# Swapping residues in a nanobody against a DUF3850 domain-containing protein

Target, a DUF3850 domain-containing protein (possibly one domain of it): MLHELKTYPKYFQETIEGNKLFEIRKNDRNFQVGDVLLLKEWDNIKYTGREVGAMVRYILDDKFIGLAEGYVALGLQILT

Starting nanobody: EVQLVESGGGVVQPGRSLRLSCAASGFTFSSYSMHWVRQAPGKGLEWIGNIKPDGSTNYNPSLKSLVTISRDDSTNTLYLQMNSLRAEDTAIYYCARYGRTYGRSRPFYGFSWGKGTLVTVSS

The site spans target strands bearing Leu38, Glu51, Val52 and Met55, plus loops that include the terminal Leu79 and Thr80. The nanobody meets it with its framework and all three CDRs, the variable loops. All structures and outcomes here are computed, and none has experimental support.

Numbering runs sequentially along each chain. Each step tests swaps on the parent sequence, the best design so far, and residues belong to the binder unless marked as the target's.

1. Ser105Arg, Arg106Gly and Pro107Arg rearrange charge in CDR3. Ser105 has no lasting contact, Arg106 lies near the similarly charged target Lys46, and Pro107 grazes target Arg50. The variant's predicted affinity comes out behind the parent's. No reliable pose emerges, perhaps because losing proline and adding glycine loosens the loop.

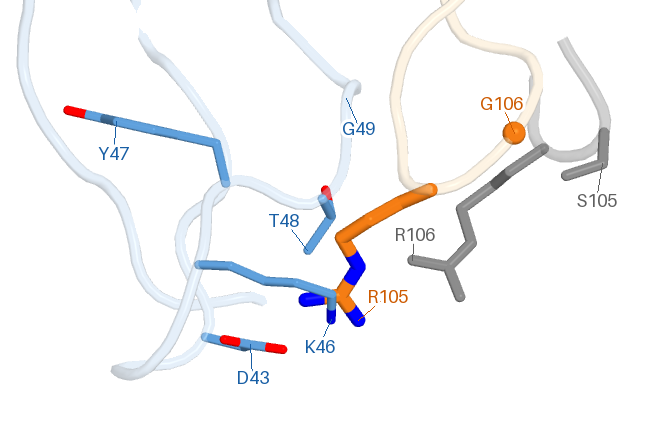
Ser105Arg and Arg106Gly overlaid on the parent pose near target Lys46 and Thr48, with old side chains gray, new ones orange and target residues blue. Throughout, dashed lines are the polar contacts of just the one model drawn; the description keeps to bonds found in a majority of the models.

2. Tyr98Gly, Arg106Lys and Tyr109Gln alter CDR3. Both tyrosines hydrogen-bond to target Glu51's backbone, and Tyr98 rests against target Val52 and Thr80. Predicted binding suffers, and the parent stays. The variant's placement is uncertain; since lysine preserves the charge, the lost rings are likelier causes.

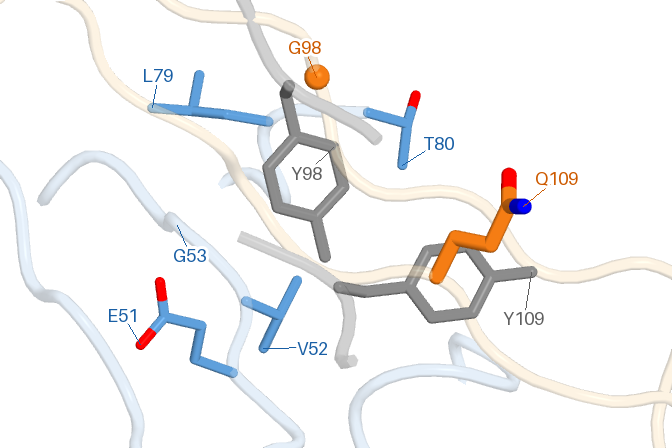
Tyr98Gly and Tyr109Gln beside target Glu51, Val52 and Thr80.

3. Phe108Tyr, Tyr109Arg and Gly110Asp change a CDR3 stretch lying along target Gly49 and Glu51. If they were made, binding would probably be compromised, so they are dropped. No dependable contacts are modelled, though aspartate might repel target Glu51.

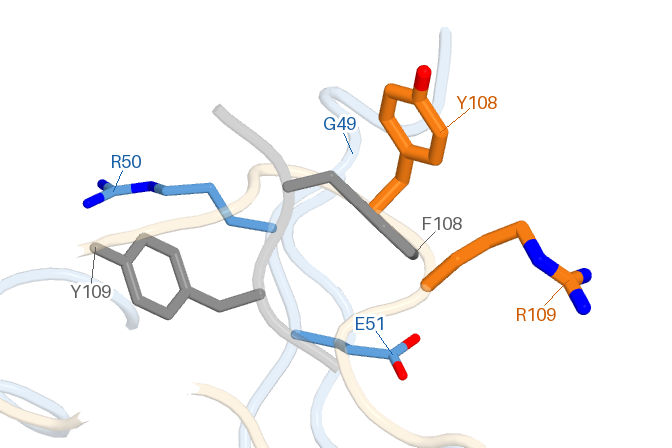
Phe108Tyr and Tyr109Arg overlaid on the parent pose near target Gly49, Arg50 and Glu51.

4. Tyr98Leu, Phe108Leu and Gly110Ser replace rings touching target Val52 and Gly49, and a glycine brushing target Glu51. With them, computed binding comes out weaker than for the parent. The pose is unresolved; leucine may cover these surfaces poorly, and it lacks tyrosine's hydroxyl.

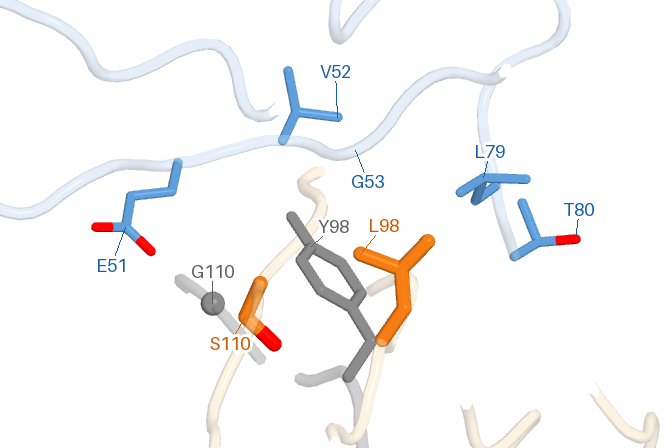
Tyr98Leu and Gly110Ser beside target Glu51, Val52 and Thr80.

5. Thr101Tyr, Phe108Asn and Gly110Arg also lie in CDR3. Thr101 has no stable partner, Phe108 leans on target Gly49, and Gly110 skims target Glu51. The variant is predicted to bind more strongly and becomes the parent sequence. Arg110 lies against target Glu51 and forms a salt bridge, while Tyr101 and Asn108 make no steady contact. Framework Leu45 and Trp47 gain backbone hydrogen bonds to target Val36 and Gly34, as Ser33, Tyr98 and Tyr109 lose hydrogen bonds. The charge pair plausibly helps, but no swap is isolated.

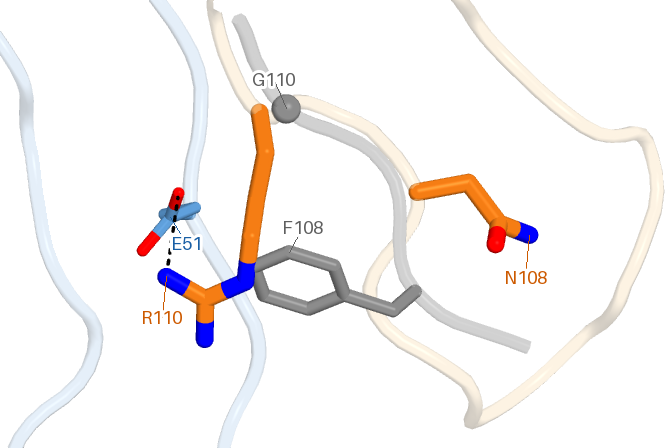
Phe108Asn and Gly110Arg near target Glu51, with the old binder overlaid on the new pose.

6. Tyr32Asn in CDR1 accompanies Ser105Arg and Tyr109Phe. Only Tyr109 has a steady contact, with target Val52. Set against the parent, predicted affinity comes out far behind. There is no trustworthy pose, so contacts cannot explain the drop.

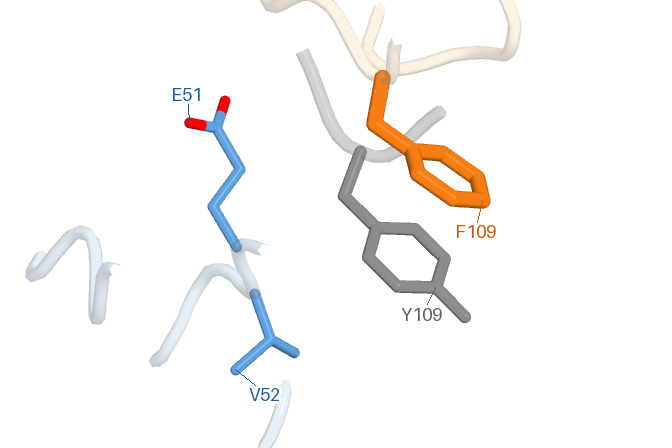
Tyr109Phe overlaid on the parent pose near target Glu51 and Val52.

7. Arg104Pro, Ser105Tyr and Arg110Gly replace two CDR3 residues without lasting contacts and the partner of target Glu51. Modelled binding suffers badly, with no settled pose. Glycine cannot keep the salt bridge, and proline may also distort the loop.

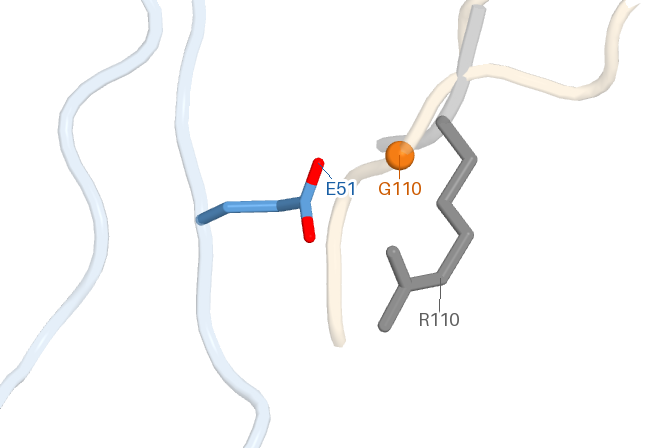
Arg110Gly beside target Glu51.

8. Asn50Tyr in CDR2 joins Tyr109Arg and Phe111Ala in CDR3. Asn50 hydrogen-bonds to target Thr80's backbone, Tyr109 touches target Val52, and Phe111 grazes target Leu79. Binding would be severely compromised, according to the prediction. Placement is unclear, but tyrosine could crowd the target's tail, and arginine may suit valine poorly.

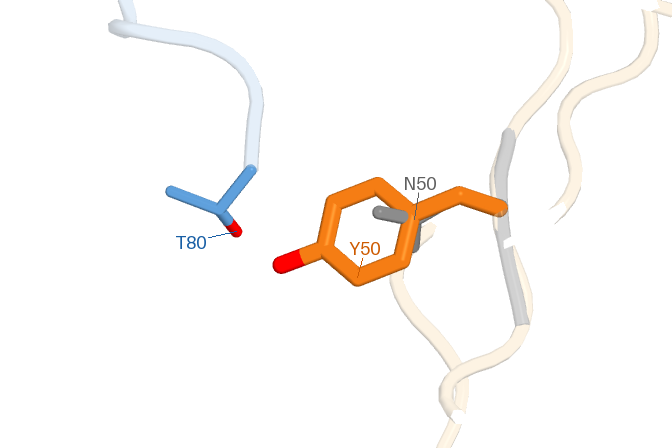
Asn50Tyr overlaid on the parent pose near target Thr80.

9. Asn58Asp in CDR2 comes with Arg106Pro and Arg110Gly. Of these positions, only Arg110 steadily engages the target, at its Glu51. Computed binding comes out much weaker than for the parent, without a reliable pose. As in step 7, the missing salt bridge is a reasonable suspect.

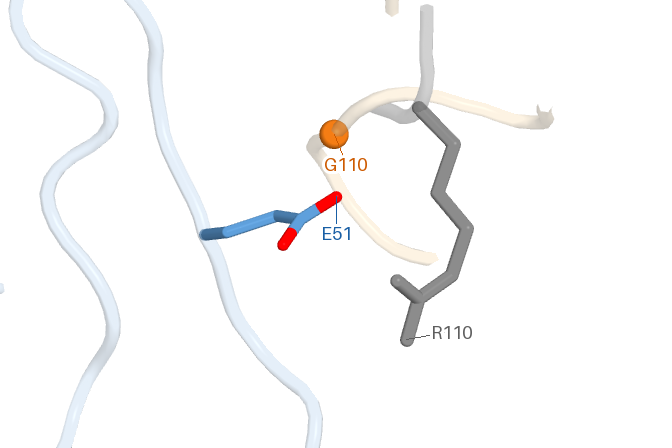
Position 110 changing from arginine to glycine near target Glu51.

10. Ser105Arg, Arg106Gly and Tyr109Phe are combined. Ser105 and Arg106 lack stable contacts, while Tyr109 rests on target Val52. In the prediction, this variant seems to bind far more strongly, and it becomes the parent sequence. Arg105 forms a salt bridge with target Glu41 and lies against target Thr48 and Arg50, despite the latter's like charge. Phe109 meets the hydrophobic target Ile16 and Val52 and pairs its backbone with target Glu51. Pro107 also reaches target Ile16. Gly106 makes little contact but may let the loop settle. Step 6 had the same parent and two of these swaps, so gaining Gly106, keeping Tyr32, or both appear to matter. Step 1 also shared two, suggesting that their value depends on the surrounding sequence.

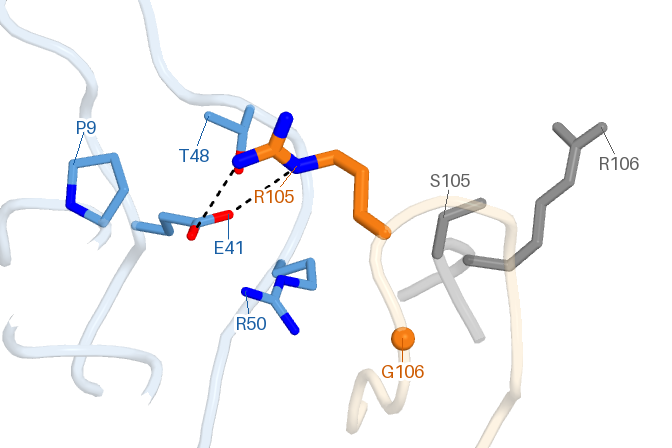
Ser105Arg and Arg106Gly beside target Glu41, Thr48 and Arg50.

11. Pro107Leu, Phe109Ile and Phe111Ile exchange CDR3 rings for branched chains. Pro107 and Phe109 share target Ile16, and Phe111 lightly touches target Leu38. Predicted affinity falls far behind the parent's. No clear pose results, which suggests that shape matters here as well as hydrophobicity.

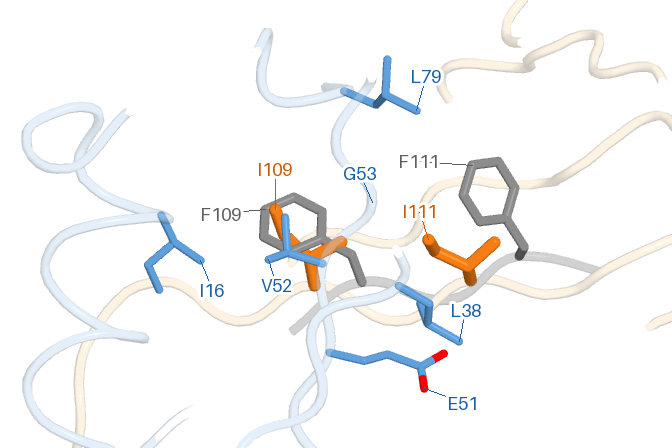
Phe109Ile and Phe111Ile beside target Ile16, Leu38 and Val52.

12. Arg105Glu, Asn108Gln and Phe111Met come next. Arg105 pairs with target Glu41, Asn108 now hydrogen-bonds to the target backbone at Gly49 and Glu51, and Phe111 makes only glancing contacts. Computed binding suffers greatly, and the pose is uncertain. Glutamate may repel target Glu41, while the longer glutamine may overshoot its backbone partners.

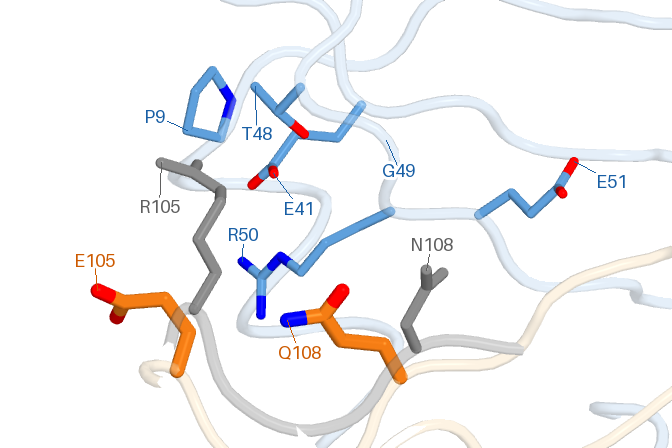
Arg105Glu and Asn108Gln beside target Glu41, Gly49 and Glu51.

13. Ser33Thr in CDR1 joins Tyr98His and Pro107Trp. Ser33 brushes target Thr80, Tyr98 hydrogen-bonds to the target backbone at Gly53 and Leu79, and Pro107 sits against target Ile16. If these swaps were made, binding would be expected to weaken sharply. No firm placement emerges; histidine may fall short, and tryptophan may be too bulky.

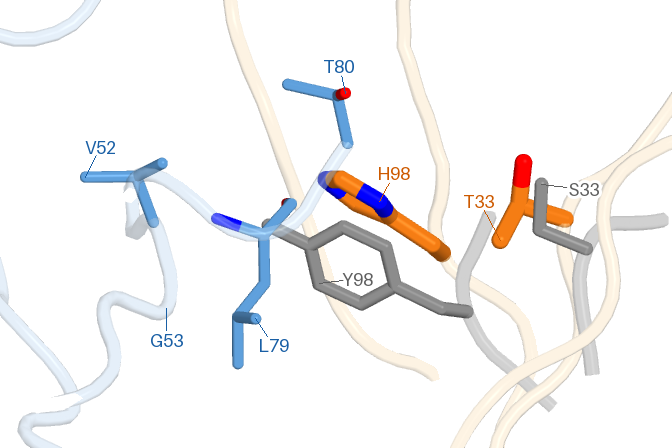
Tyr98His and Ser33Thr beside target Gly53, Leu79 and Thr80.

14. Ser33Gln, Pro107Trp and Asn108Glu enlarge residues touching target Thr80, Ile16 and Gly49, respectively. Predicted binding comes out far weaker than for the parent, with no dependable pose. Tryptophan may again crowd the loop, and glutamate would replace a hydrogen-bond donor with negative charge near target Glu51.

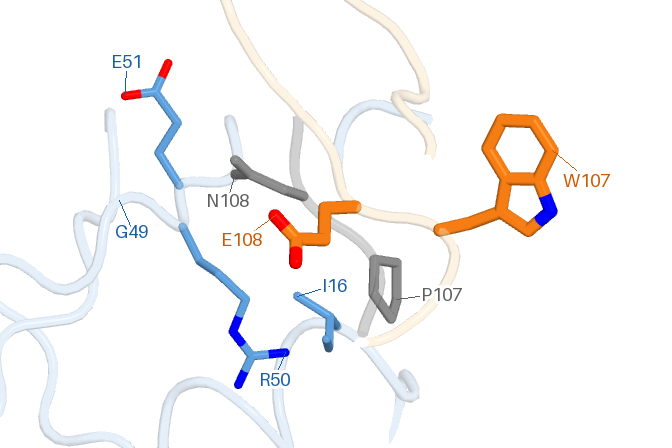
Asn108Glu and Pro107Trp beside target Ile16, Gly49 and Glu51.

15. Tyr98Leu, Arg105Tyr and Gly106Lys replace the partners of target Leu79 and Glu41 and a glycine skimming target Arg50. The modelled variant seems to bind much less strongly. Its contacts are unresolved, but losing a hydroxyl, a salt bridge and glycine's flexibility could each contribute.

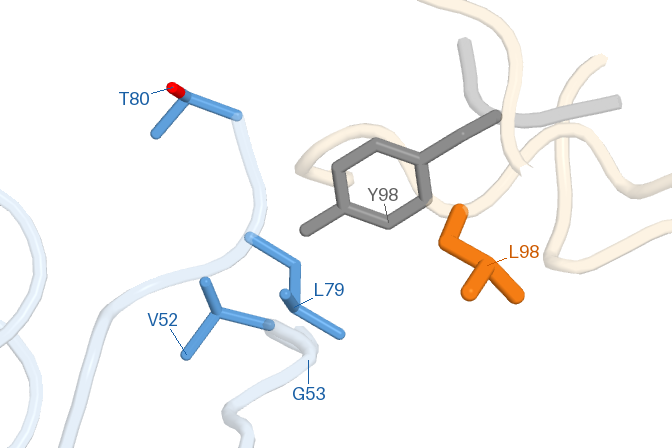
Tyr98Leu beside target Gly53, Leu79 and Thr80.

16. Asn50Leu, Tyr98Phe and Phe111Tyr redistribute polar groups. Asn50 and Tyr98 hydrogen-bond to the backbone of the target's tail, which Phe111 only grazes. Computed affinity comes out far behind the parent's. The pose shifts: Leu50 rests on target Leu79, Phe98 on target Val52 and Thr80, and Tyr111 hydrogen-bonds to target Glu51 and Gly53. Positions 50 and 98 lose their hydrogen bonds, as does His35 in CDR1. The new contacts apparently cannot make up for those anchors.

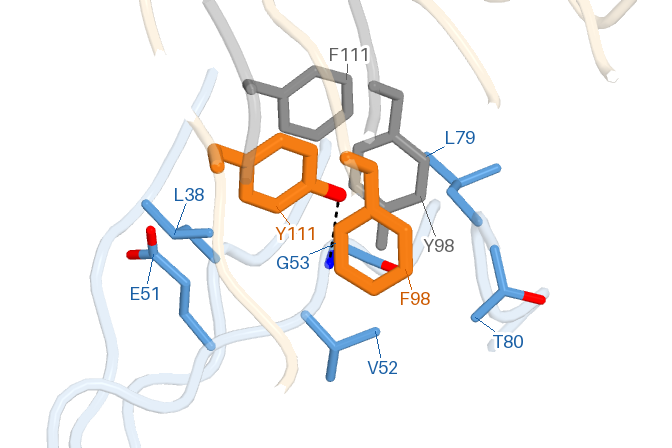
Tyr98Phe and Phe111Tyr beside target Leu38, Val52, Gly53 and Thr80.

17. Ser33Gln, Asn50Thr and Arg110Tyr span all three CDRs. Ser33 and Asn50 sit by target Thr80, and Arg110 pairs with target Glu51. Were they made, predicted binding would be heavily compromised. The pose is undetermined, but tyrosine lacks the positive charge and threonine may not reach the tail.

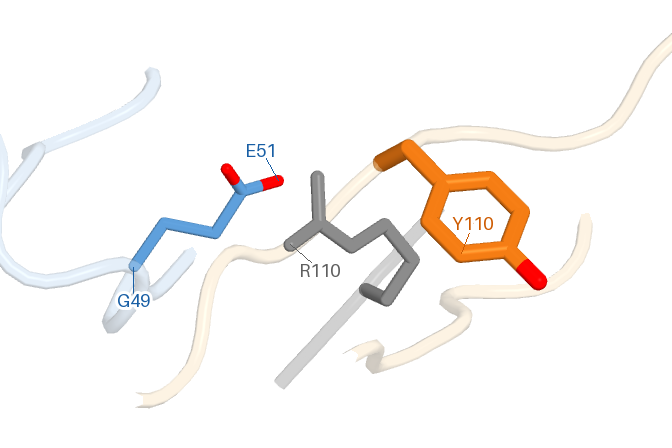
Arg110Tyr overlaid on the parent pose near target Gly49 and Glu51.

18. Arg105Tyr, Phe109Tyr and Arg110Gly change the partners of target Glu41, Ile16 and Glu51, respectively. Modelled binding comes out far weaker, and the parent stays. No reliable pose forms, plausibly because both salt bridges go and a hydroxyl enters a hydrophobic patch.

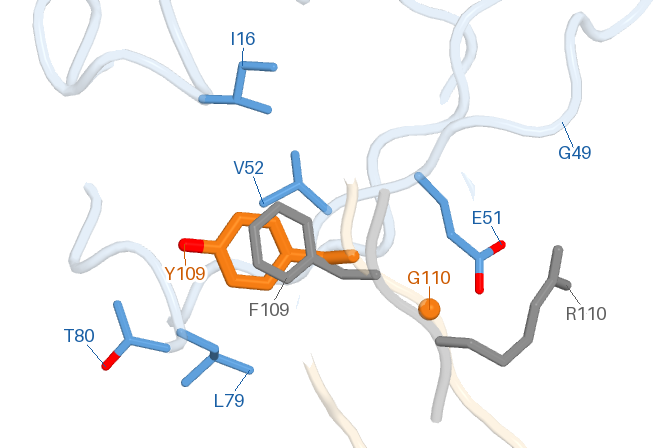
Phe109Tyr and Arg110Gly beside target Ile16, Glu51 and Val52.

The best design is that of step 10, predicted to bind far better than the start through a confidently modelled interface. It carries Thr101Tyr, Ser105Arg, Arg106Gly, Phe108Asn, Tyr109Phe and Gly110Arg.

Final sequence: EVQLVESGGGVVQPGRSLRLSCAASGFTFSSYSMHWVRQAPGKGLEWIGNIKPDGSTNYNPSLKSLVTISRDDSTNTLYLQMNSLRAEDTAIYYCARYGRYYGRRGPNFRFSWGKGTLVTVSS

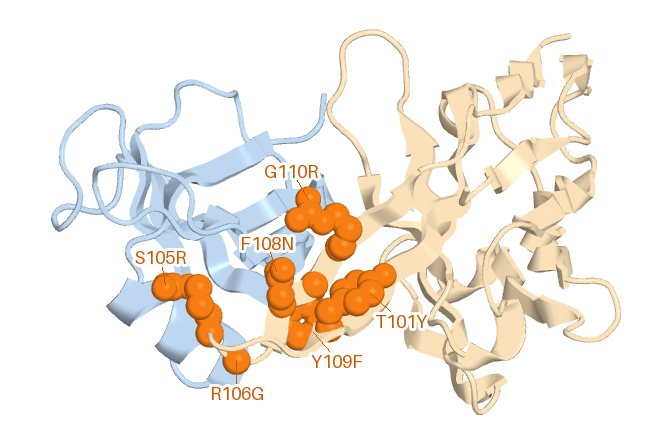
The final complex, with the target pale blue, the binder pale orange and side chains that differ from the start as orange spheres.

For this target, the predictions favor arginines at 105 and 110, facing target Glu41 and Glu51. Between them they favor a flexible Gly106, Pro107 and Phe109 against target Ile16, and a short amide at 108 for the target backbone. His35, Asn50 and Tyr98 supply polar side chains that hold the backbone of the target's tail. Framework Leu45 and Trp47 add backbone bonds to target Val36 and Gly34, and the tryptophan covers target Met55 and Leu79.

The predictions disfavor combinations that remove either arginine, enlarge position 107, put acidic residues near the target's glutamates, or trade hydrogen bonds to the tail for hydrophobic contact. Because every step changes several residues, each single-position preference remains an inference.